A nanobody against an integration host factor-like protein from Collinsella

The target was an integration host factor-like helix-two turn-helix domain-containing protein from Collinsella, possibly a single domain of it. The site was a mostly helical surface of alanines and branched hydrophobic residues, interspersed with a few polar and charged side chains.

Target sequence: MPLPKRTSEQRQLDLAAAAAVRQARKNIKRDLKEGRIDLEHAIALPVMRRVRVRDLIRALPGVGEVATDEVMTRLSIAENRRVQGLGANQLAGLLEWWDGRQKK

Starting nanobody (VHH, 118 residues): QVQLVETGGGLVQAGGSLRLSCATSGFLNNVDEIGWYRQAPGKERELVASIPRYLPTKYADSVKGRFTISRDNAKNTISLEMNSLKPDDTAVYYCNIEYLDRSGRENWGQGTQVTVSS

Predicted complex (target, then binder):
């Protein structure tokens, strides 16, 4: 049974906002993969707060499933952890790991 | 240091239009956010319009439907088209560019005066 809603105008705005967030995350991951932004910048973006940490790490250049599993295990980051749930020590460790992995 | 030069201000009657330009010495391909801000006497600087890299263009509520921000990467310019101007739009207008490396946020030009008379 469909209920009358506010105007379809508000529903369309809500859908557009959700689509914009999804597109932003896609573009951020692409910029990470291509090296245009670093991990520290990407992880600080508000739109990334609810993204899974695993997905963010996998977006880094040259980082596959094995490396992702290893760093998450080393830093005791749960498999389903989202960016907003990272502790300060986990964040610092992740950034140090990435910095050490990159070439000078 | 990136240089920012705002032009296009002036005196205009209410209901009129102006187009502001911002010439920049820096390239626009690595920007995180581009914005136009304004400051009226005795008030704090406020956002007028911005183009975030990853999110849709934003406008202050007071200018929606009247102002349009745009960019031309080839010419290294940022523009603000202002229509249906009101006396309350009177202010010094500044452009600002924040880069992906987080530089630029504190770098301001002299601005351009917009005065709207009735």
């Amino acid at each position: 049974m469909p209920l009358p809603k506010r105007t379809s105008e508000q529903r369309q705005l809500d859908l557009a906002a959700a689509a914009a967030v999804r597109q932003a995350r896609k573009n951020i991951k692409r910029d990470l993969k291509e090296g245009r932004i670093d991990l520290e910048h990407a992880i600080a973006l508000p739109v990334m707060r609810r993204v899974r940490v695993r997905d963010l790490i996998r977006a880094l250049p040259g980082v596959g499933e094995v490396a992702t599993d290893e760093v998450m295990t080393r830093l005791s980051i749960a498999e389903n952890r989202r960016v907003q749930g990272l502790g300060a020590n986990q964040l610092a460790g992740l950034l140090e790991w990435w910095d050490g992995r990159q070439k000078k | 240091q990136v240089q920012l030069v705002e032009t296009g201000g002036g005196l205009v009657q209410a209901g009129g239009s102006l187009r502001l330009s911002c010439a920049t010495s820096g390239f626009l391909n690595n920007v995180d956010e581009i914005g136009w801000y304004r400051q009226a006497p005795g008030k704090e600087r406020e956002l007028v319009a911005s183009i975030p890299r990853y999110l849709p263009t934003k406008y202050a509520d007071s200018v929606k439907g009247r102002f349009t921000i745009s960019r031309d990467n080839a010419k290294n310019t940022i523009s603000l088209e202002m229509n249906s101007l009101k006396p309350d739009d009177t202010a010094v207008y500044y452009c600002n560019i924040e880069y992906l490396d987080r530089s630029g946020r504190e770098n301001w030009g002299q601005g351009t005066q917009v005065t709207v008379s009735s």

Every structure described here, and every gain, loss or lack of change, was computed rather than measured. Numbering is sequential along each chain and follows no antibody scheme.

In the starting model, the binder's CDR2 made most of the contacts. Its Y54 lay against target A24, N27, I28, D31 and L45 and hydrogen-bonded to D31, which also formed a salt bridge with binder R53. Binder L55 rested on target V47, and binder P56 on target A20. D32 in CDR1 hydrogen-bonded to target H41, while L100 in CDR3 packed against target I37 and H41 and made a backbone hydrogen bond to H41.

Step 1. The substitution D32L replaced the CDR1 aspartate that hydrogen-bonded to target H41 with a hydrophobic side chain. Predicted affinity increased, and the variant became the working design. The pose shifted, L32 found no steady partner, and binder L100 lost both its contact with target I37 and its hydrogen bond to H41. These contacts did not explain the gain, although shedding a charge near a largely nonpolar surface may have helped.

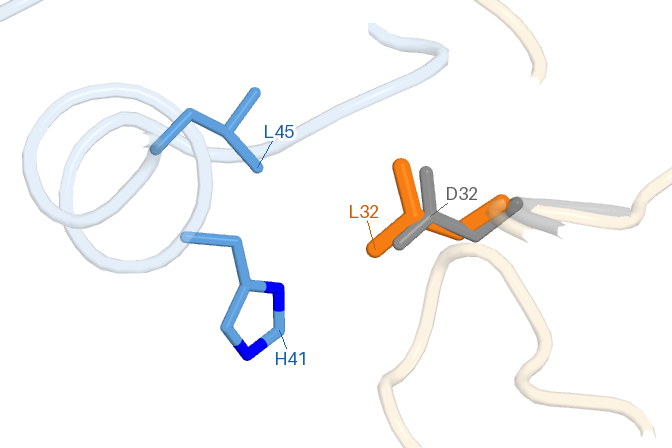
D32L beside target H41 and L45, with the old side chain in gray, the new one in orange and the target's residues in blue. Dashes in these pictures mark polar contacts in a single prediction; the text counts only contacts that most of the models share.

Step 2. R102Q put a neutral amide in place of a CDR3 arginine that now lay against target H41. The substitution was predicted to be harmless but no improvement, and it was not kept. Q102 made no lasting contact, but binder L100 recovered its lost interactions and binder S103 settled against target H41, which may have compensated.

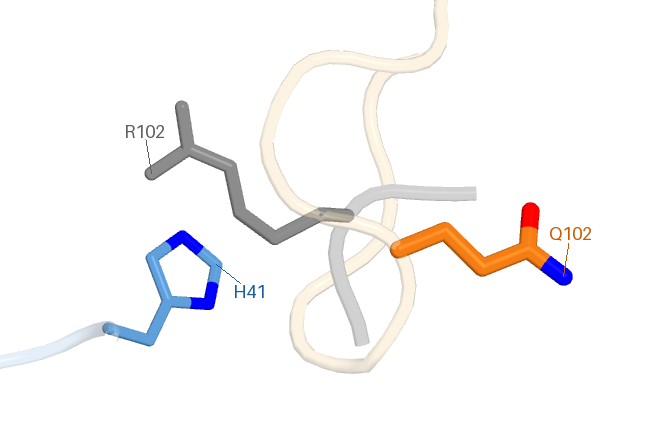
R102Q with target H41.

Step 3. L55N made a CDR2 position polar where the leucine of the working design only grazed target A20 and A24. The variant was a poorer predicted binder and was set aside. N55 held no steady contact, and in the shifted pose binder Y54 left target A24 and binder P56 left A20, although binder L32 reached H41. An amide probably suited this alanine-rich patch poorly, since methyl groups cannot replace its hydrogen bonds to water.

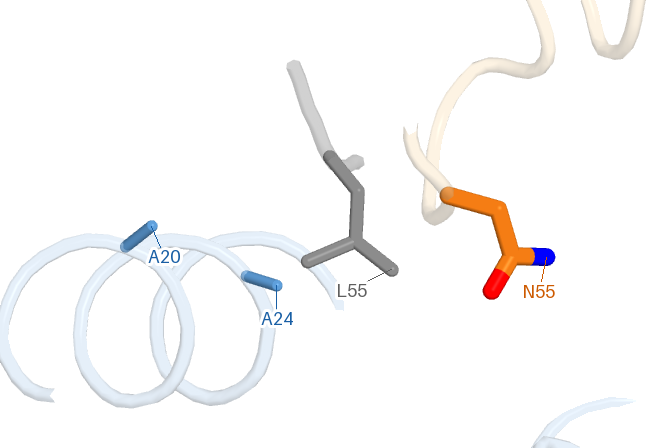
L55N with target A20 and A24.

Step 4. Y54F removed the hydroxyl from the CDR2 tyrosine that sat among target A24, N27, I28, D31 and L45 and hydrogen-bonded to D31. Predicted affinity decreased sharply, so the tyrosine stayed. The variant could not be placed on the target with confidence. Because phenylalanine preserves the ring, the likely cause was loss of the hydrogen bond to target D31.

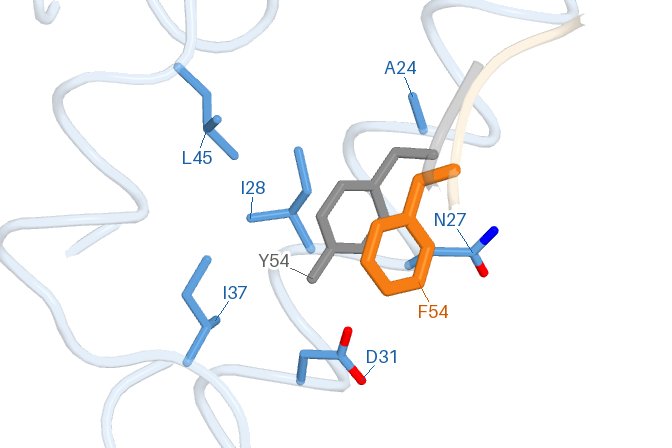
Y54F laid onto the earlier pose, with target A24, N27, I28, D31, I37 and L45.

Step 5. D101T exchanged a CDR3 aspartate, in only marginal contact with target H41, for a small neutral residue. Predicted affinity was essentially unchanged, and the working design stood. The pose moved, T101 brushed target R36, D38 and H41, and binder L100 regained its backbone hydrogen bond to H41. The negative charge at this position appeared dispensable.

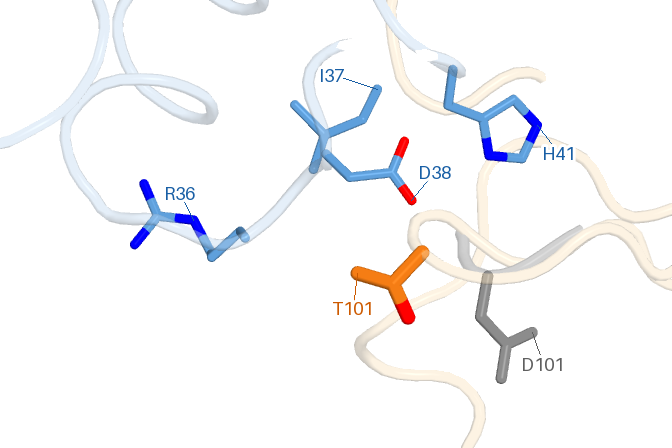
D101T with target R36, I37, D38 and H41.

Step 6. R53H and L55F changed CDR2 together. R53 had formed a salt bridge with target D31 while lying near the like charge of target R36, and L55 had skimmed target A20 and A24. The pair was predicted to be very harmful and was dropped. In a shifted pose, H53 scarcely reached D31, F55 covered target A20, V21, A24 and V47, and binder P56 came off A20. Losing the salt bridge plausibly outweighed the new packing, though this step did not separate the two effects.

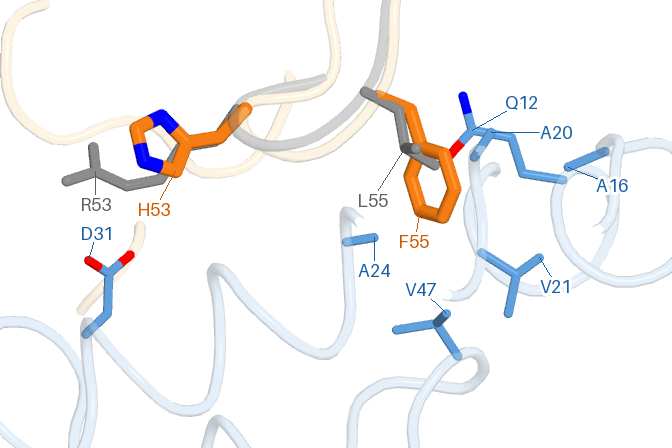
R53H and L55F with target residues including A20, V21, A24, D31 and V47, the old binder laid onto the new pose.

Step 7. R53G removed the binder side chain that paired with target D31. The result was a far poorer predicted binder, and R53 was retained. G53 made only glancing contact with target L45, and the pose shifted to bring binder L32, Y54 and L100 against target A44, I37 and H41, respectively. The salt bridge seemed to be worth more than these contacts and any relief of repulsion from target R36, although glycine may also have loosened the loop.

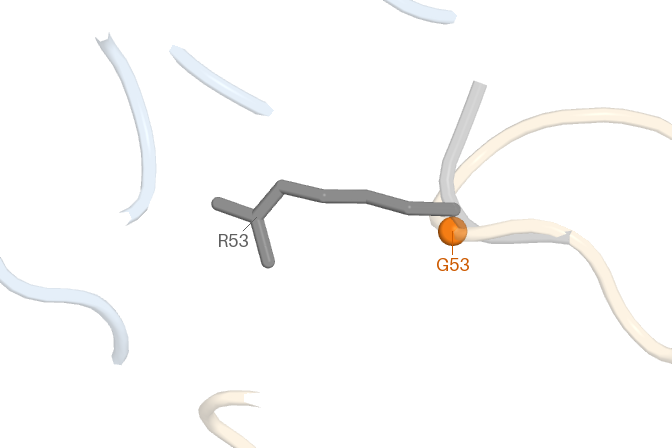
R53G, with the old binder laid onto the new pose and no target residue near enough to draw.

Step 8. L55F and R102Y introduced aromatic rings into CDR2 and CDR3, where the leucine had lightly touched target A20 and A24 and the arginine had leaned on target H41. Predicted affinity increased greatly, and both substitutions joined D32L in the working design. F55 spread over target A20, V21, A24 and V47, while binder P56 lost its packing against A20. Y102 lay against target H41, A44 and L45 and hydrogen-bonded to the H41 backbone. Both rings probably buried more nonpolar surface, but neither substitution was tried alone, so their shares of the gain remained unknown.

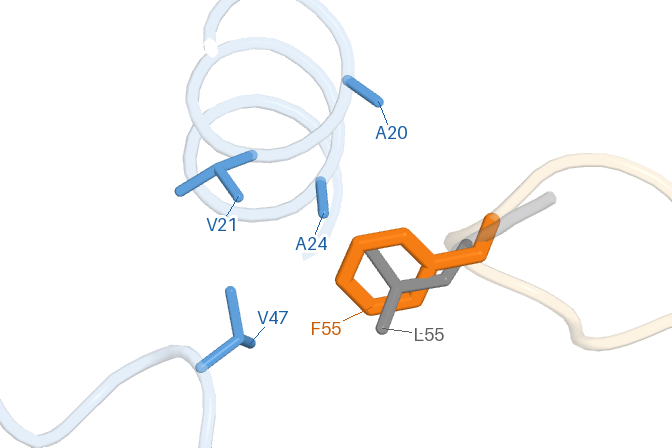
L55F with target A20, V21, A24 and V47.

Step 9. R53N and Y54F altered both binder residues that held target D31, one through a salt bridge and the other through a hydrogen bond. Together they were predicted to be strongly harmful, and neither was kept. No reliable pose emerged. This fitted steps 4 and 7, in which a change at either position alone had been costly.

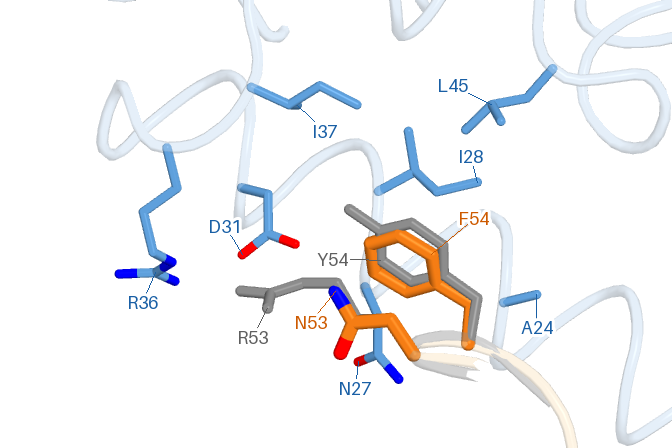
R53N and Y54F laid onto the earlier pose, with target residues including I28, D31, R36 and L45.

Step 10. D101R reversed the charge of the CDR3 aspartate that just reached target H41. A large decrease in predicted affinity followed, and the aspartate stayed. R101 hydrogen-bonded to the backbone of target G35, and binder L32 and E98 gained contacts with H41. However, binder Y102 lost its hydrogen bond and its packing against target A44, and binder F55 left A20. Since threonine had been tolerated earlier, the long, positive side chain may have drawn the binder away from more valuable contacts.

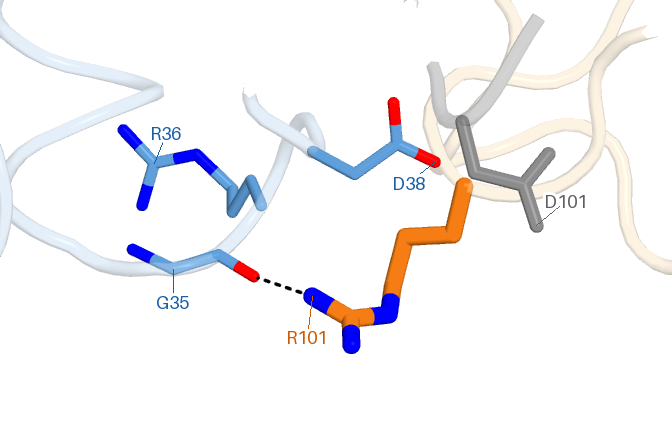
D101R with target G35, R36 and D38, the old binder laid onto the new pose.

Step 11. L32Q and P56R replaced the CDR1 leucine, by now resting on target L45, and the CDR2 proline at the edge of target A20. This variant was a much poorer predicted binder and was discarded. Its position on the target was uncertain. Polar groups beside nonpolar surface, or loss of proline's restraint on the loop, could have been responsible, but neither substitution could be singled out.

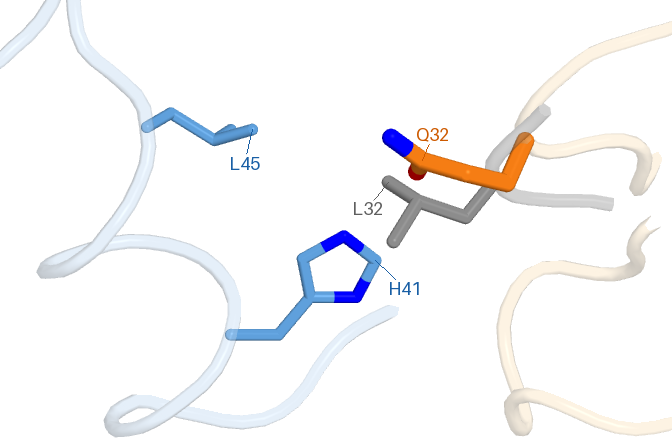
L32Q with target H41 and L45.

Step 12. D101H and Y102A changed neighbors in CDR3. The aspartate had hardly touched target H41, whereas the tyrosine had bonded to its backbone and covered H41, A44 and L45. Predicted affinity decreased steeply, leaving the working design as it was. H101 hydrogen-bonded to the backbone of target R36, and binder L100 regained its bond to H41, but A102 only grazed H41 and binder Y54 lost target L45. Removal of the ring was a plausible cause, though the histidine may have contributed.

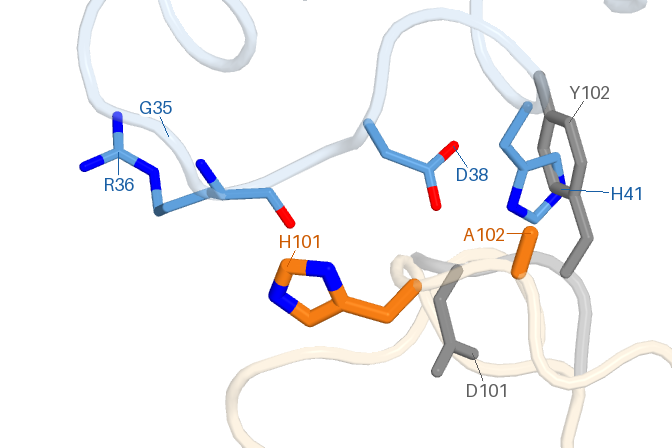
D101H and Y102A with target G35, R36, D38 and H41, the old binder laid onto the new pose.

Step 13. Y102T swapped the CDR3 tyrosine lying across target H41, A44 and L45 for a short residue that also bears a hydroxyl. It was predicted to be very harmful and was not adopted. T102 made only faint contact with target D38, E40 and H41. Binder Y54 lost target L45 and binder F55 lost A20, although the L100 backbone bond returned. Threonine apparently lacked the reach to fill the tyrosine's place.

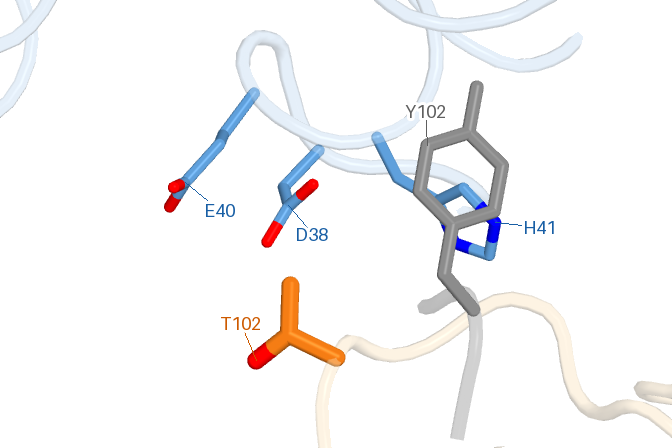
Y102T with target D38, E40 and H41, the old binder laid onto the new pose.

Step 14. F55K and L100Y replaced the CDR2 ring covering target A20, V21, A24 and V47 and the CDR3 leucine against target R36 and I37. The pair gave a far poorer predicted binder and was rejected. The model offered no dependable pose. A lysine on that nonpolar patch was probably unfavorable, as asparagine had been, but crowding by the larger Y100 could not be excluded.

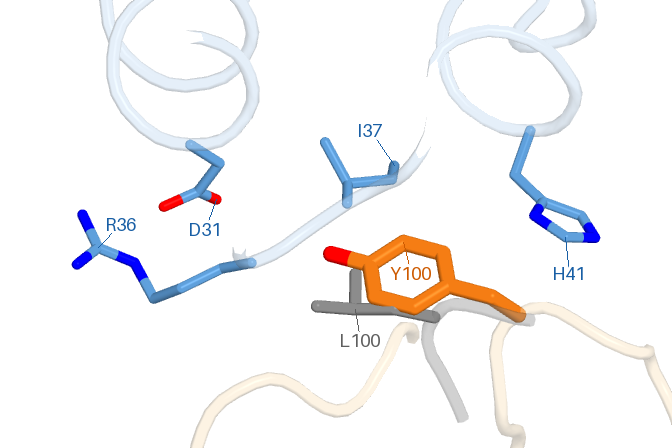
L100Y laid onto the earlier pose, with target D31, R36, I37 and H41.

Step 15. Y102V put a small hydrophobic residue where the binder's tyrosine met target H41, A44 and L45. Predicted affinity decreased by a wide margin, and Y102 remained. V102 merely brushed H41, and binder Y54 again lost target L45 as the L100 backbone bond reappeared. Hydrophobicity alone seemed insufficient. Y54 had lost that contact with alanine, threonine and valine alike, suggesting that Y102 also helped to seat CDR2.

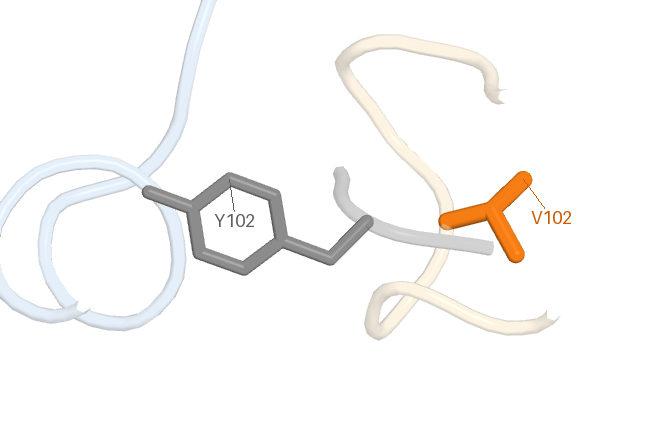
Y102V, with the old binder laid onto the new pose and no target residue near enough to draw.

Step 16. Y54H and D101G changed the CDR2 tyrosine bonded to target D31 and the CDR3 aspartate at the fringe of target H41. The combination was predicted to be highly harmful and was not carried forward. No trustworthy pose was found. Histidine was probably too short to reproduce the tyrosine's contacts, although glycine may also have made CDR3 too flexible.

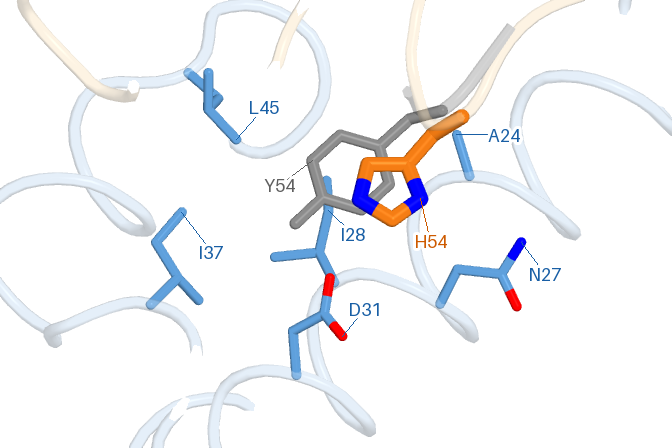
Y54H laid onto the earlier pose, with target A24, N27, I28, D31, I37 and L45.

Step 17. Y54F again removed the binder hydroxyl bonded to target D31, this time with F55 and Y102 present. Predicted affinity decreased greatly, and the substitution was dropped. Once more the binder could not be confidently positioned, which suggested that the added aromatic packing did not make up for this hydrogen bond.

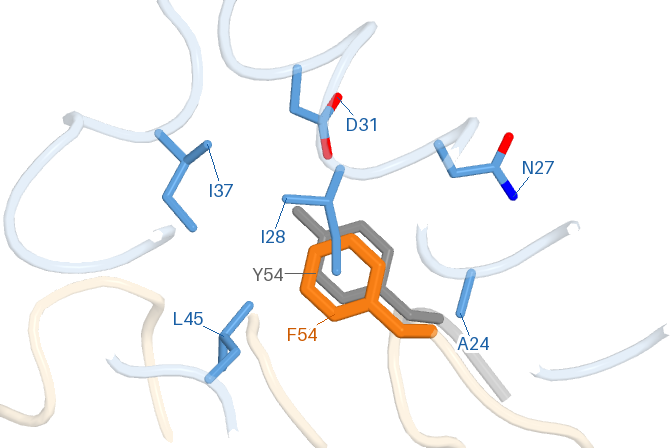
Y54F laid onto the earlier pose, among target A24, N27, I28, D31, I37 and L45.

The best design overall came from step 8 and carried D32L, L55F and R102Y. It was a far better predicted binder than the start, with a confidently modelled interface.

Final sequence: QVQLVETGGGLVQAGGSLRLSCATSGFLNNVLEIGWYRQAPGKERELVASIPRYFPTKYADSVKGRFTISRDNAKNTISLEMNSLKPDDTAVYYCNIEYLDYSGRENWGQGTQVTVSS

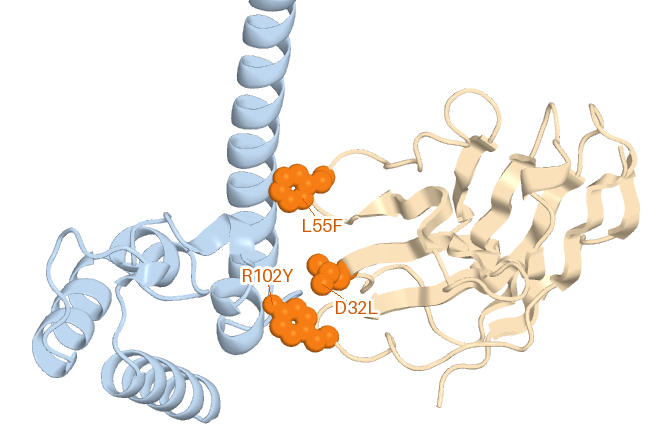
The whole final complex, with the target in pale blue, the binder in pale orange and the side chains that differ from the start as orange spheres.

The predictions favored a binder that held target D31 with both an arginine at position 53 and a tyrosine at 54, hydroxyl included. Around that polar anchor they favored aromatic packing: phenylalanine at binder position 55 over target A20, V21, A24 and V47, together with tyrosine at 102 across target H41, A44 and L45. Leucine was preferred to aspartate at binder position 32. Binder L100 packed against target R36 and I37, but like P56 it was never varied alone, and position 101 tolerated threonine but not arginine. The predictions argued against disturbing either partner of target D31, making binder position 55 polar, or shrinking Y102, and new hydrogen bonds to the target backbone at G35 or R36 did not offset lost aromatic contacts.